Designing a minibinder against a C-type lectin domain

The target was a C-type lectin domain-containing protein from Cypriniformes, possibly a single domain of it.

Target sequence: KLCCDWSHHHTHLSLFFLLVRQKETWEGALEYCRSHYNDLASLSTADKMNSALLEITQAEYVWTGLRFLAGDWFWVSGDDLDYTAWYQNEQPQCPDRDLRCGALDMQTKLWTHRNCEEKLSFVCQ

Starting binder sequence: MLSDDERIAALKAYLRSRGIDLEPVNPDSPFEREFLLKVAEEIEKNPGGDPREIVKRQIEKHYIKQ

Folding the sequences together gives this model.
């Protein structure tokens, strides 16, 4: 059966979010994180969101693992997209074709969508 | 025989006609080009298949970390 006493949501492994100040396109950030660490960051729970916010300094926007393709937003990590933190509490349903990658806006501390070719700092996990 | 560039262009047009928009998947990026070619290949091998399901499966295989 299962030993489901898993209070793993906040462990000391918390996450190892790492700000990479090198500015890359969304895909460049994805490749960097997957080559050097584990993945582009998924901010899929409030705890993860809070942990990432503590690591990000001196940046206006940072790429996250949030991507829109074929009608759906998703985390490249495969995490569920149940928790959301979109700017103005509005998930973009039909984002403009150029604005289909997700970033964290450090002024609002909320998610926004931006041009995937824009070079931004980013957060790995 | 279509070139890979022509296959990608035809794929995007076909999918768009079915209401499936793959922008901004960049065919000049090796990572994203590979995705487009994998989708094209699966559709070519499964002409009766549902293109939306094929695309979703390929997104999961290609973009989502295993």

All the structures and binding outcomes that follow came from computational prediction, and none was measured in an experiment.

The first variant carried Y63A, and its predicted affinity fell sharply. In the starting design, our first template, this tyrosine in the binder's third helix lay against the target's L69 and F74, and its backbone made a hydrogen bond to the target's R34. With alanine, the binder could not be placed reliably on the target. A methyl group presumably covered too little of that hydrophobic patch.

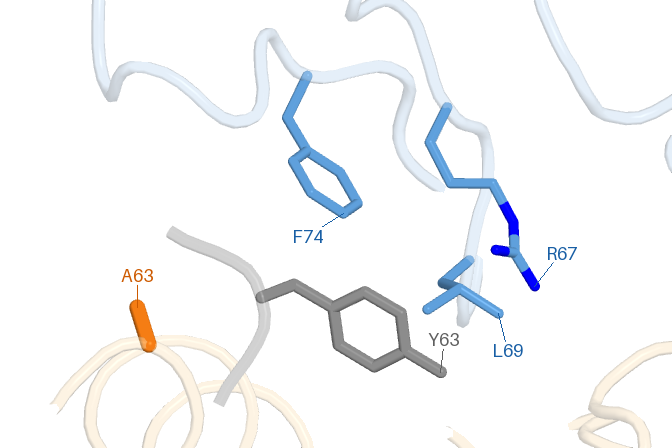
Y63A overlaid on the template's pose near target R67, L69 and F74, with the old side chain in gray, the new one in orange and target residues in blue. Throughout, dashed lines are the polar contacts of just the one model drawn; the text follows the consensus of the predictions, so the two can differ.

One turn back along the same helix, I59Y lowered predicted affinity. Isoleucine had rested on the target's L69 and F74. Tyrosine kept both, reached A70 and hydrogen-bonded to D72. Elsewhere, binder Y63 gained target W26, but binder E23 lost its backbone hydrogen bond to target R100, and binder V25 left L69. The larger ring may have made its new contacts at the expense of the binder's loop.

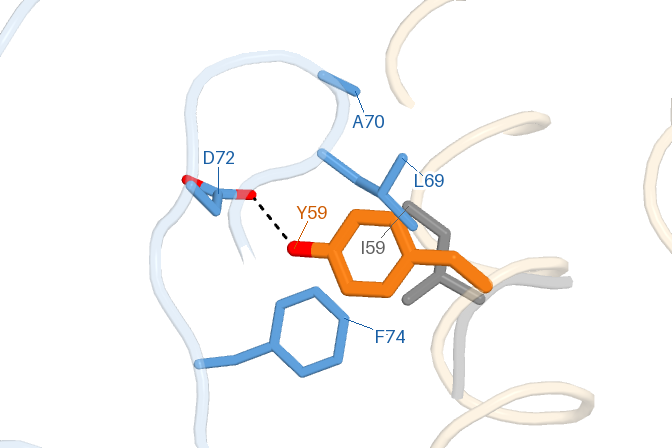
I59Y beside target L69, A70, D72 and F74.

The combination E32N/R52Y/I64A was predicted to destabilize the complex severely. In the template, E32 in the second helix formed a salt bridge with target R67 while sitting near the like-charged target E27. R52 in the third helix had no consistent contact, and I64, just past that helix, touched target F74. The variant gave no dependable binding geometry, and we could not separate the effects of its mutations.

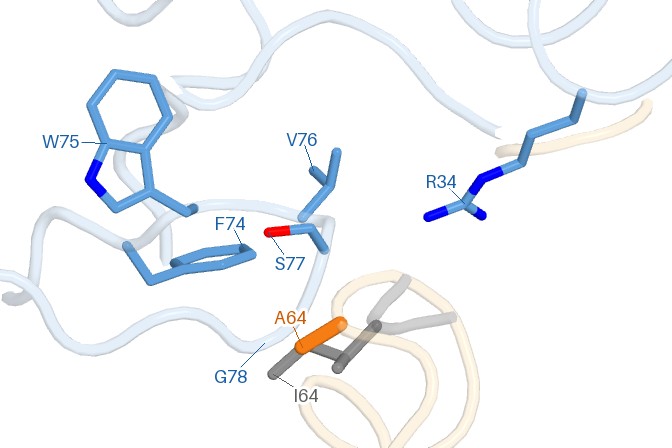
I64A near target R34 and the stretch from F74 to G78.

With K65R, in the binder's tail, predicted affinity was essentially unchanged. Lysine had lain along the target's N38 and D39, hydrogen-bonding to the backbone of N38 and pairing its own backbone with that of V76. Arginine preserved those bonds but leaned toward target R34, another positive residue. The retained bonds may have mattered more than that shift. We stayed with the starting design.

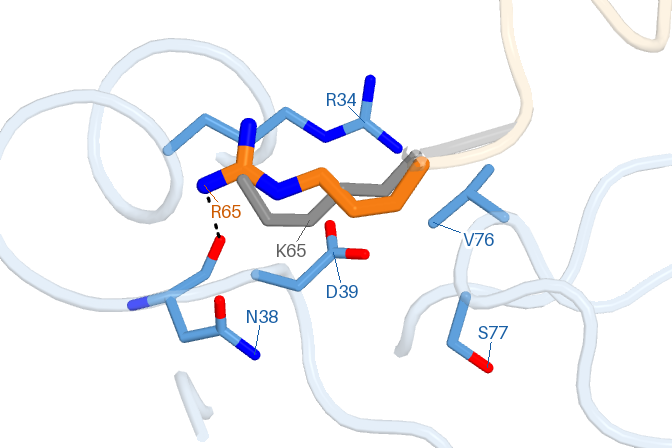
K65R among target R34, N38, D39, V76 and S77.

Next came E32G alone, and predicted affinity rose. Glycine gave up the salt bridge to target R67, but it also removed a negative charge from beside target E27, which it now only grazed. Binder E23 lost its bond to R100, while binder L22 met target L69, binder N26 hydrogen-bonded to target E117, and binder F31 reached target E31. Relief of repulsion, or room to settle differently, could have outweighed the losses. This variant became the template.

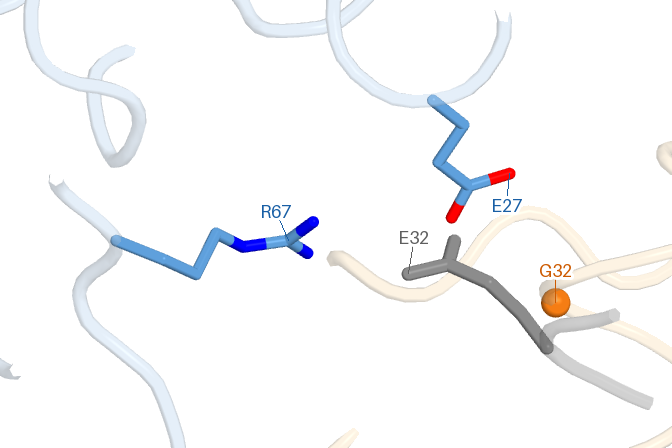
E32G near target E27 and R67.

On that background, K65R again left predicted affinity about where it was. Arginine kept the bonds to the backbones of target N38 and V76, added a hydrogen bond to N38 and touched S77, but once more traded D39 for the like-charged R34. Either long, basic side chain seemed acceptable, and the template kept lysine.

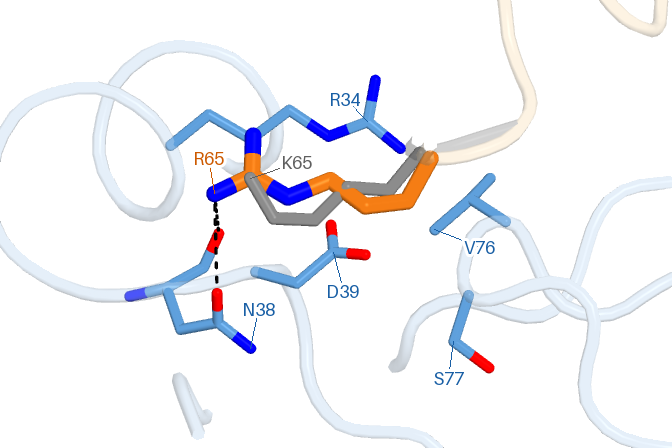
K65R on the E32G template, with target R34, N38, D39, V76 and S77.

Predicted affinity decreased with N26D, in the binder loop between the first two helices. Asparagine had nestled against target E117 and hydrogen-bonded to it. Aspartate has nearly the same shape, but it replaces an amide donor with a negative charge. The bond disappeared and two acids faced each other, which probably explained the decline.

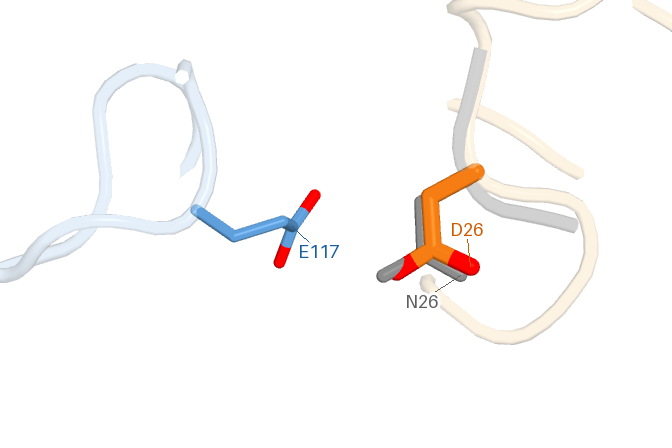
N26D beside target E117.

Y63H produced a large drop in predicted affinity. The template's tyrosine now spanned the target's W26, L69 and F74, with its backbone bonded to R34. With histidine, no trustworthy arrangement of the complex emerged. Aromatic character alone was apparently insufficient, perhaps because this ring is smaller and more polar.

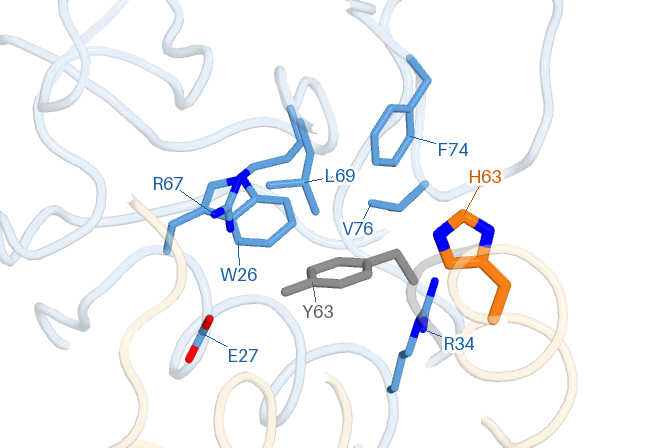
Y63H overlaid on the template's pose, near target W26, E27, R34, R67, L69, F74 and V76.

Back in the binder's loop, P24S was predicted to stabilize the complex. Proline had leaned on the target's R97 and R100. Serine stayed against R100 and hydrogen-bonded to target R67 through both backbone and side chain. Binder L22, V25 and F35 all lost contact with target L69, so the new polar attachment, perhaps helped by a freer backbone, appeared to be worth more than that packing. The template now carried P24S/E32G.

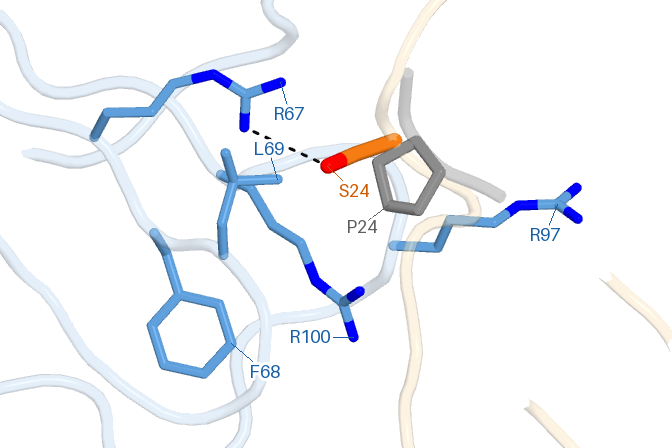
P24S near target R67, F68, L69, R97 and R100.

At the neighboring position, V25Y made predicted affinity fall steeply. Valine had only brushed the target's R67 and L69. Tyrosine settled onto L69, and binder Y63 gained a hydrogen bond to target E27, but binder S24 lost its bonds to R67. The bulky ring likely displaced the loop, supporting the idea that this attachment mattered.

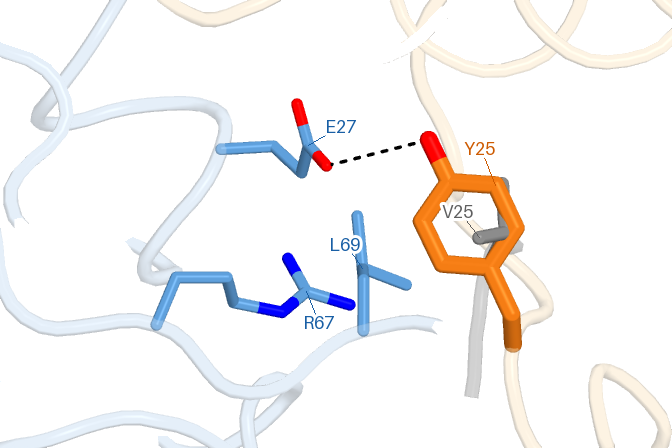
V25Y near target E27, R67 and L69.

Predicted affinity also fell with F31W, in the binder's second helix. Phenylalanine had covered E27, L30 and E31 on a target helix. Tryptophan retained L30 and E31 but lost E27, while binder K65 picked up target S77. The larger indole seemed to fit this surface less well.

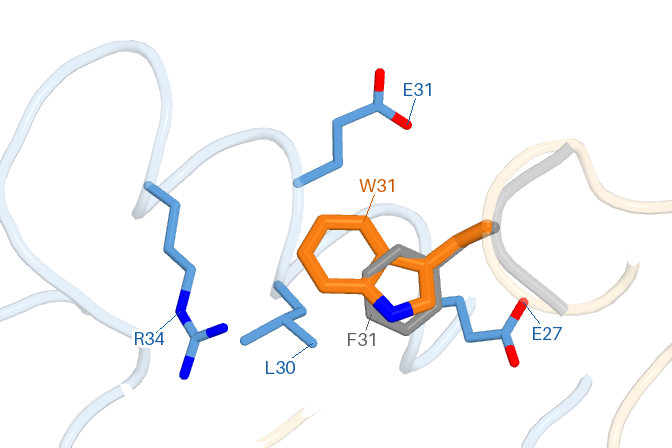
F31W against target E27, L30, E31 and R34.

For Y63I, predicted affinity decreased. Isoleucine preserved the backbone hydrogen bond to target R34 and the contact with F74, but no longer reached the target's W26 or L69. Binder F31 also slipped off target E31. Unlike alanine and histidine, isoleucine still supported a defined complex, suggesting that hydrophobic bulk did part of tyrosine's job and the ring's reach did more.

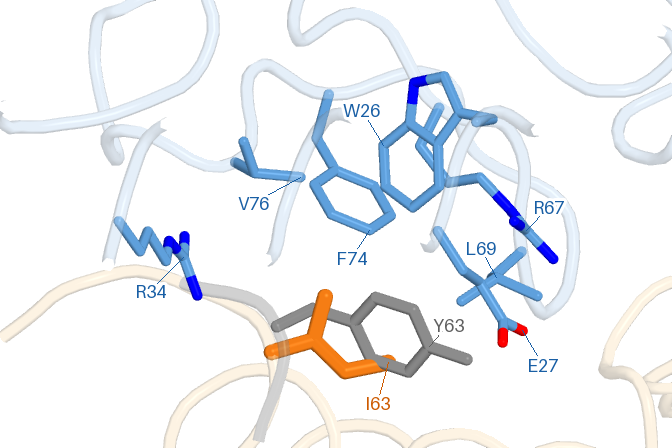
Y63I near target W26, E27, R34, R67, L69, F74 and V76.

The variant D21N/F31H/I59K was predicted to destabilize the complex greatly. In the binder's loop, N21 lost aspartate's salt bridge to target R100. H31 gave up most of phenylalanine's contact with the target helix. K59 kept isoleucine's contacts with L69 and F74, adding a hydrogen bond to the L69 backbone and a salt bridge to target D72. Binder L22 and F35 regained L69, and Y63 bonded to target E27. These gains evidently did not compensate, though no single mutation could be blamed.

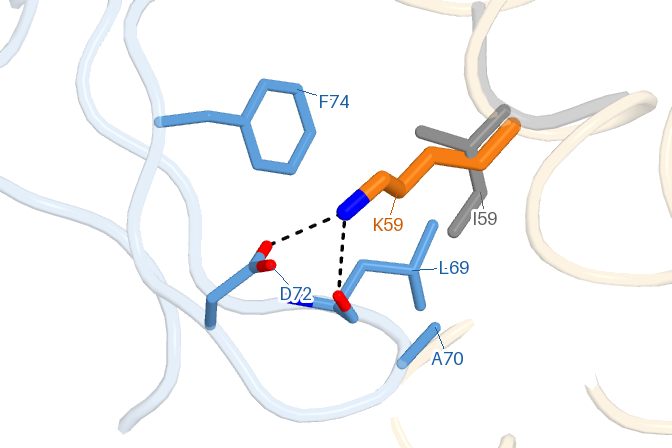
I59K beside target L69, A70, D72 and F74.

With E23D/I64D/K65M, predicted affinity dropped substantially. Binder D23 kept glutamate's contact with target R97 and added a salt bridge to it. D64 still touched target F74, but put a charge where isoleucine had offered hydrocarbon. M65 lost lysine's hold on the target's R34, N38, D39 and V76, including the backbone pairing. Release of the tail was a plausible cause, although the mutations were only tested together.

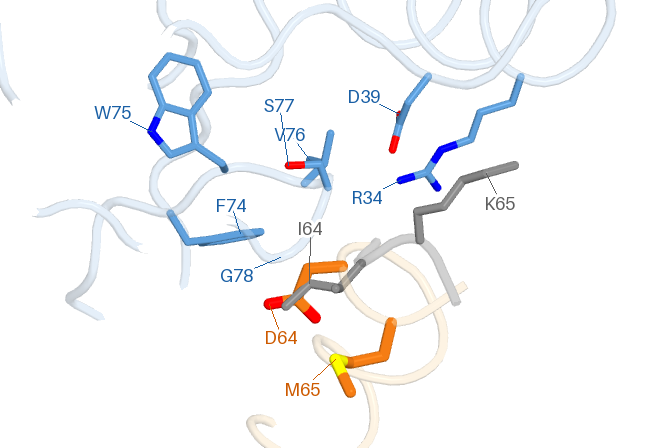
I64D/K65M near target R34, D39 and the stretch from F74 to G78.

Predicted affinity increased with D21S/S29G/I64V. Binder S21 gave up the salt bridge to target R100, G29 gave up serine's hydrogen bond to target E27, and V64 kept isoleucine's contact with target F74. Meanwhile, binder P30 came to rest on the target's E27 and E31, and the backbone of binder F31 hydrogen-bonded to E27. The start of the second helix may have seated more closely, but the credit belonged to the set, which became the template. The R100 salt bridge was dispensable, at least in this combination.

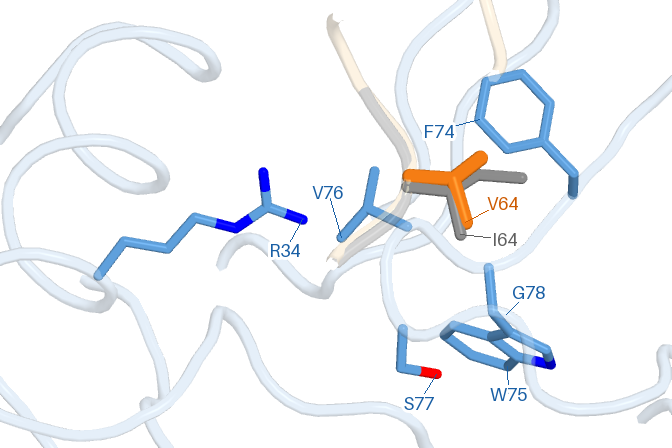
I64V near target R34 and the stretch from F74 to G78.

Y63K caused a steep fall in predicted affinity. Tyrosine had by now engaged the target's W26, E27, L69 and F74, hydrogen-bonding to E27 and, through its backbone, to R34. Lysine left the binder's placement uncertain. Even with an acid nearby, a flexible, charged chain was presumably a poor substitute for a broad ring on this largely hydrophobic patch.

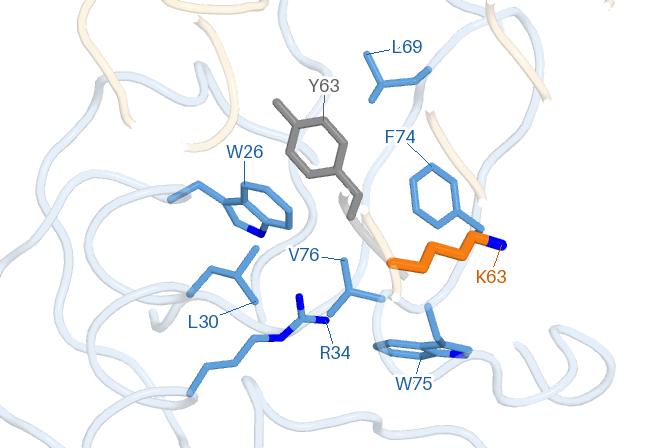
Y63K overlaid on the template's pose, near target W26, L30, R34, L69, F74, W75 and V76.

The best design therefore carried D21S/P24S/S29G/E32G/I64V. Its interface was modelled with confidence, and its predicted affinity was far above that of the starting binder.

Final binder sequence: MLSDDERIAALKAYLRSRGISLESVNPDGPFGREFLLKVAEEIEKNPGGDPREIVKRQIEKHYVKQ

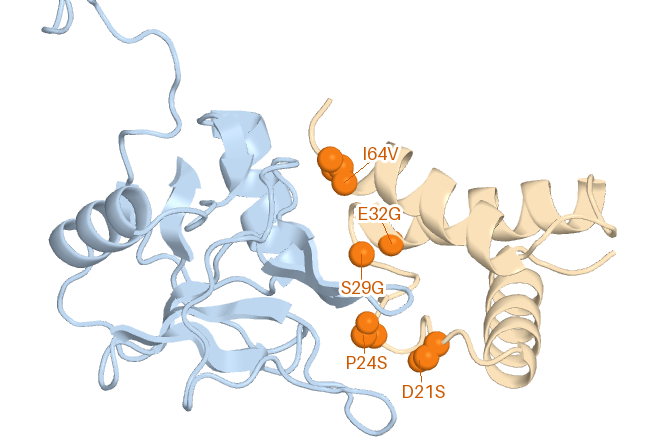
The final complex, with the target in pale blue, the binder in pale orange and the side chains that differ from the start as orange spheres.

What, then, did this target want? The predictions favored hydrophobic cover over its L69 and F74, supplied by binder Y63 and I59, with V64 adding to the contact on F74. Tyrosine at 63 outperformed every replacement tried, and isoleucine at 59 did better than tyrosine. Beside this patch, binder K56 formed a salt bridge with target D72, though its contribution went untested. At binder position 65, lysine and arginine both kept the tail paired with target V76.

Against the target's acidic helix, the predictions favored phenylalanine at binder position 31, with glycines at 29 and 32 in a design where binder backbone hydrogen-bonded to target E27. In the loop, they favored serine at 24 for target R67 and a neutral donor, asparagine, at 26 for target E117. They argued against acids facing the target's E27 or E117, and against larger rings at binder positions 25, 31 and 59, where added bulk came with the loss of existing contacts.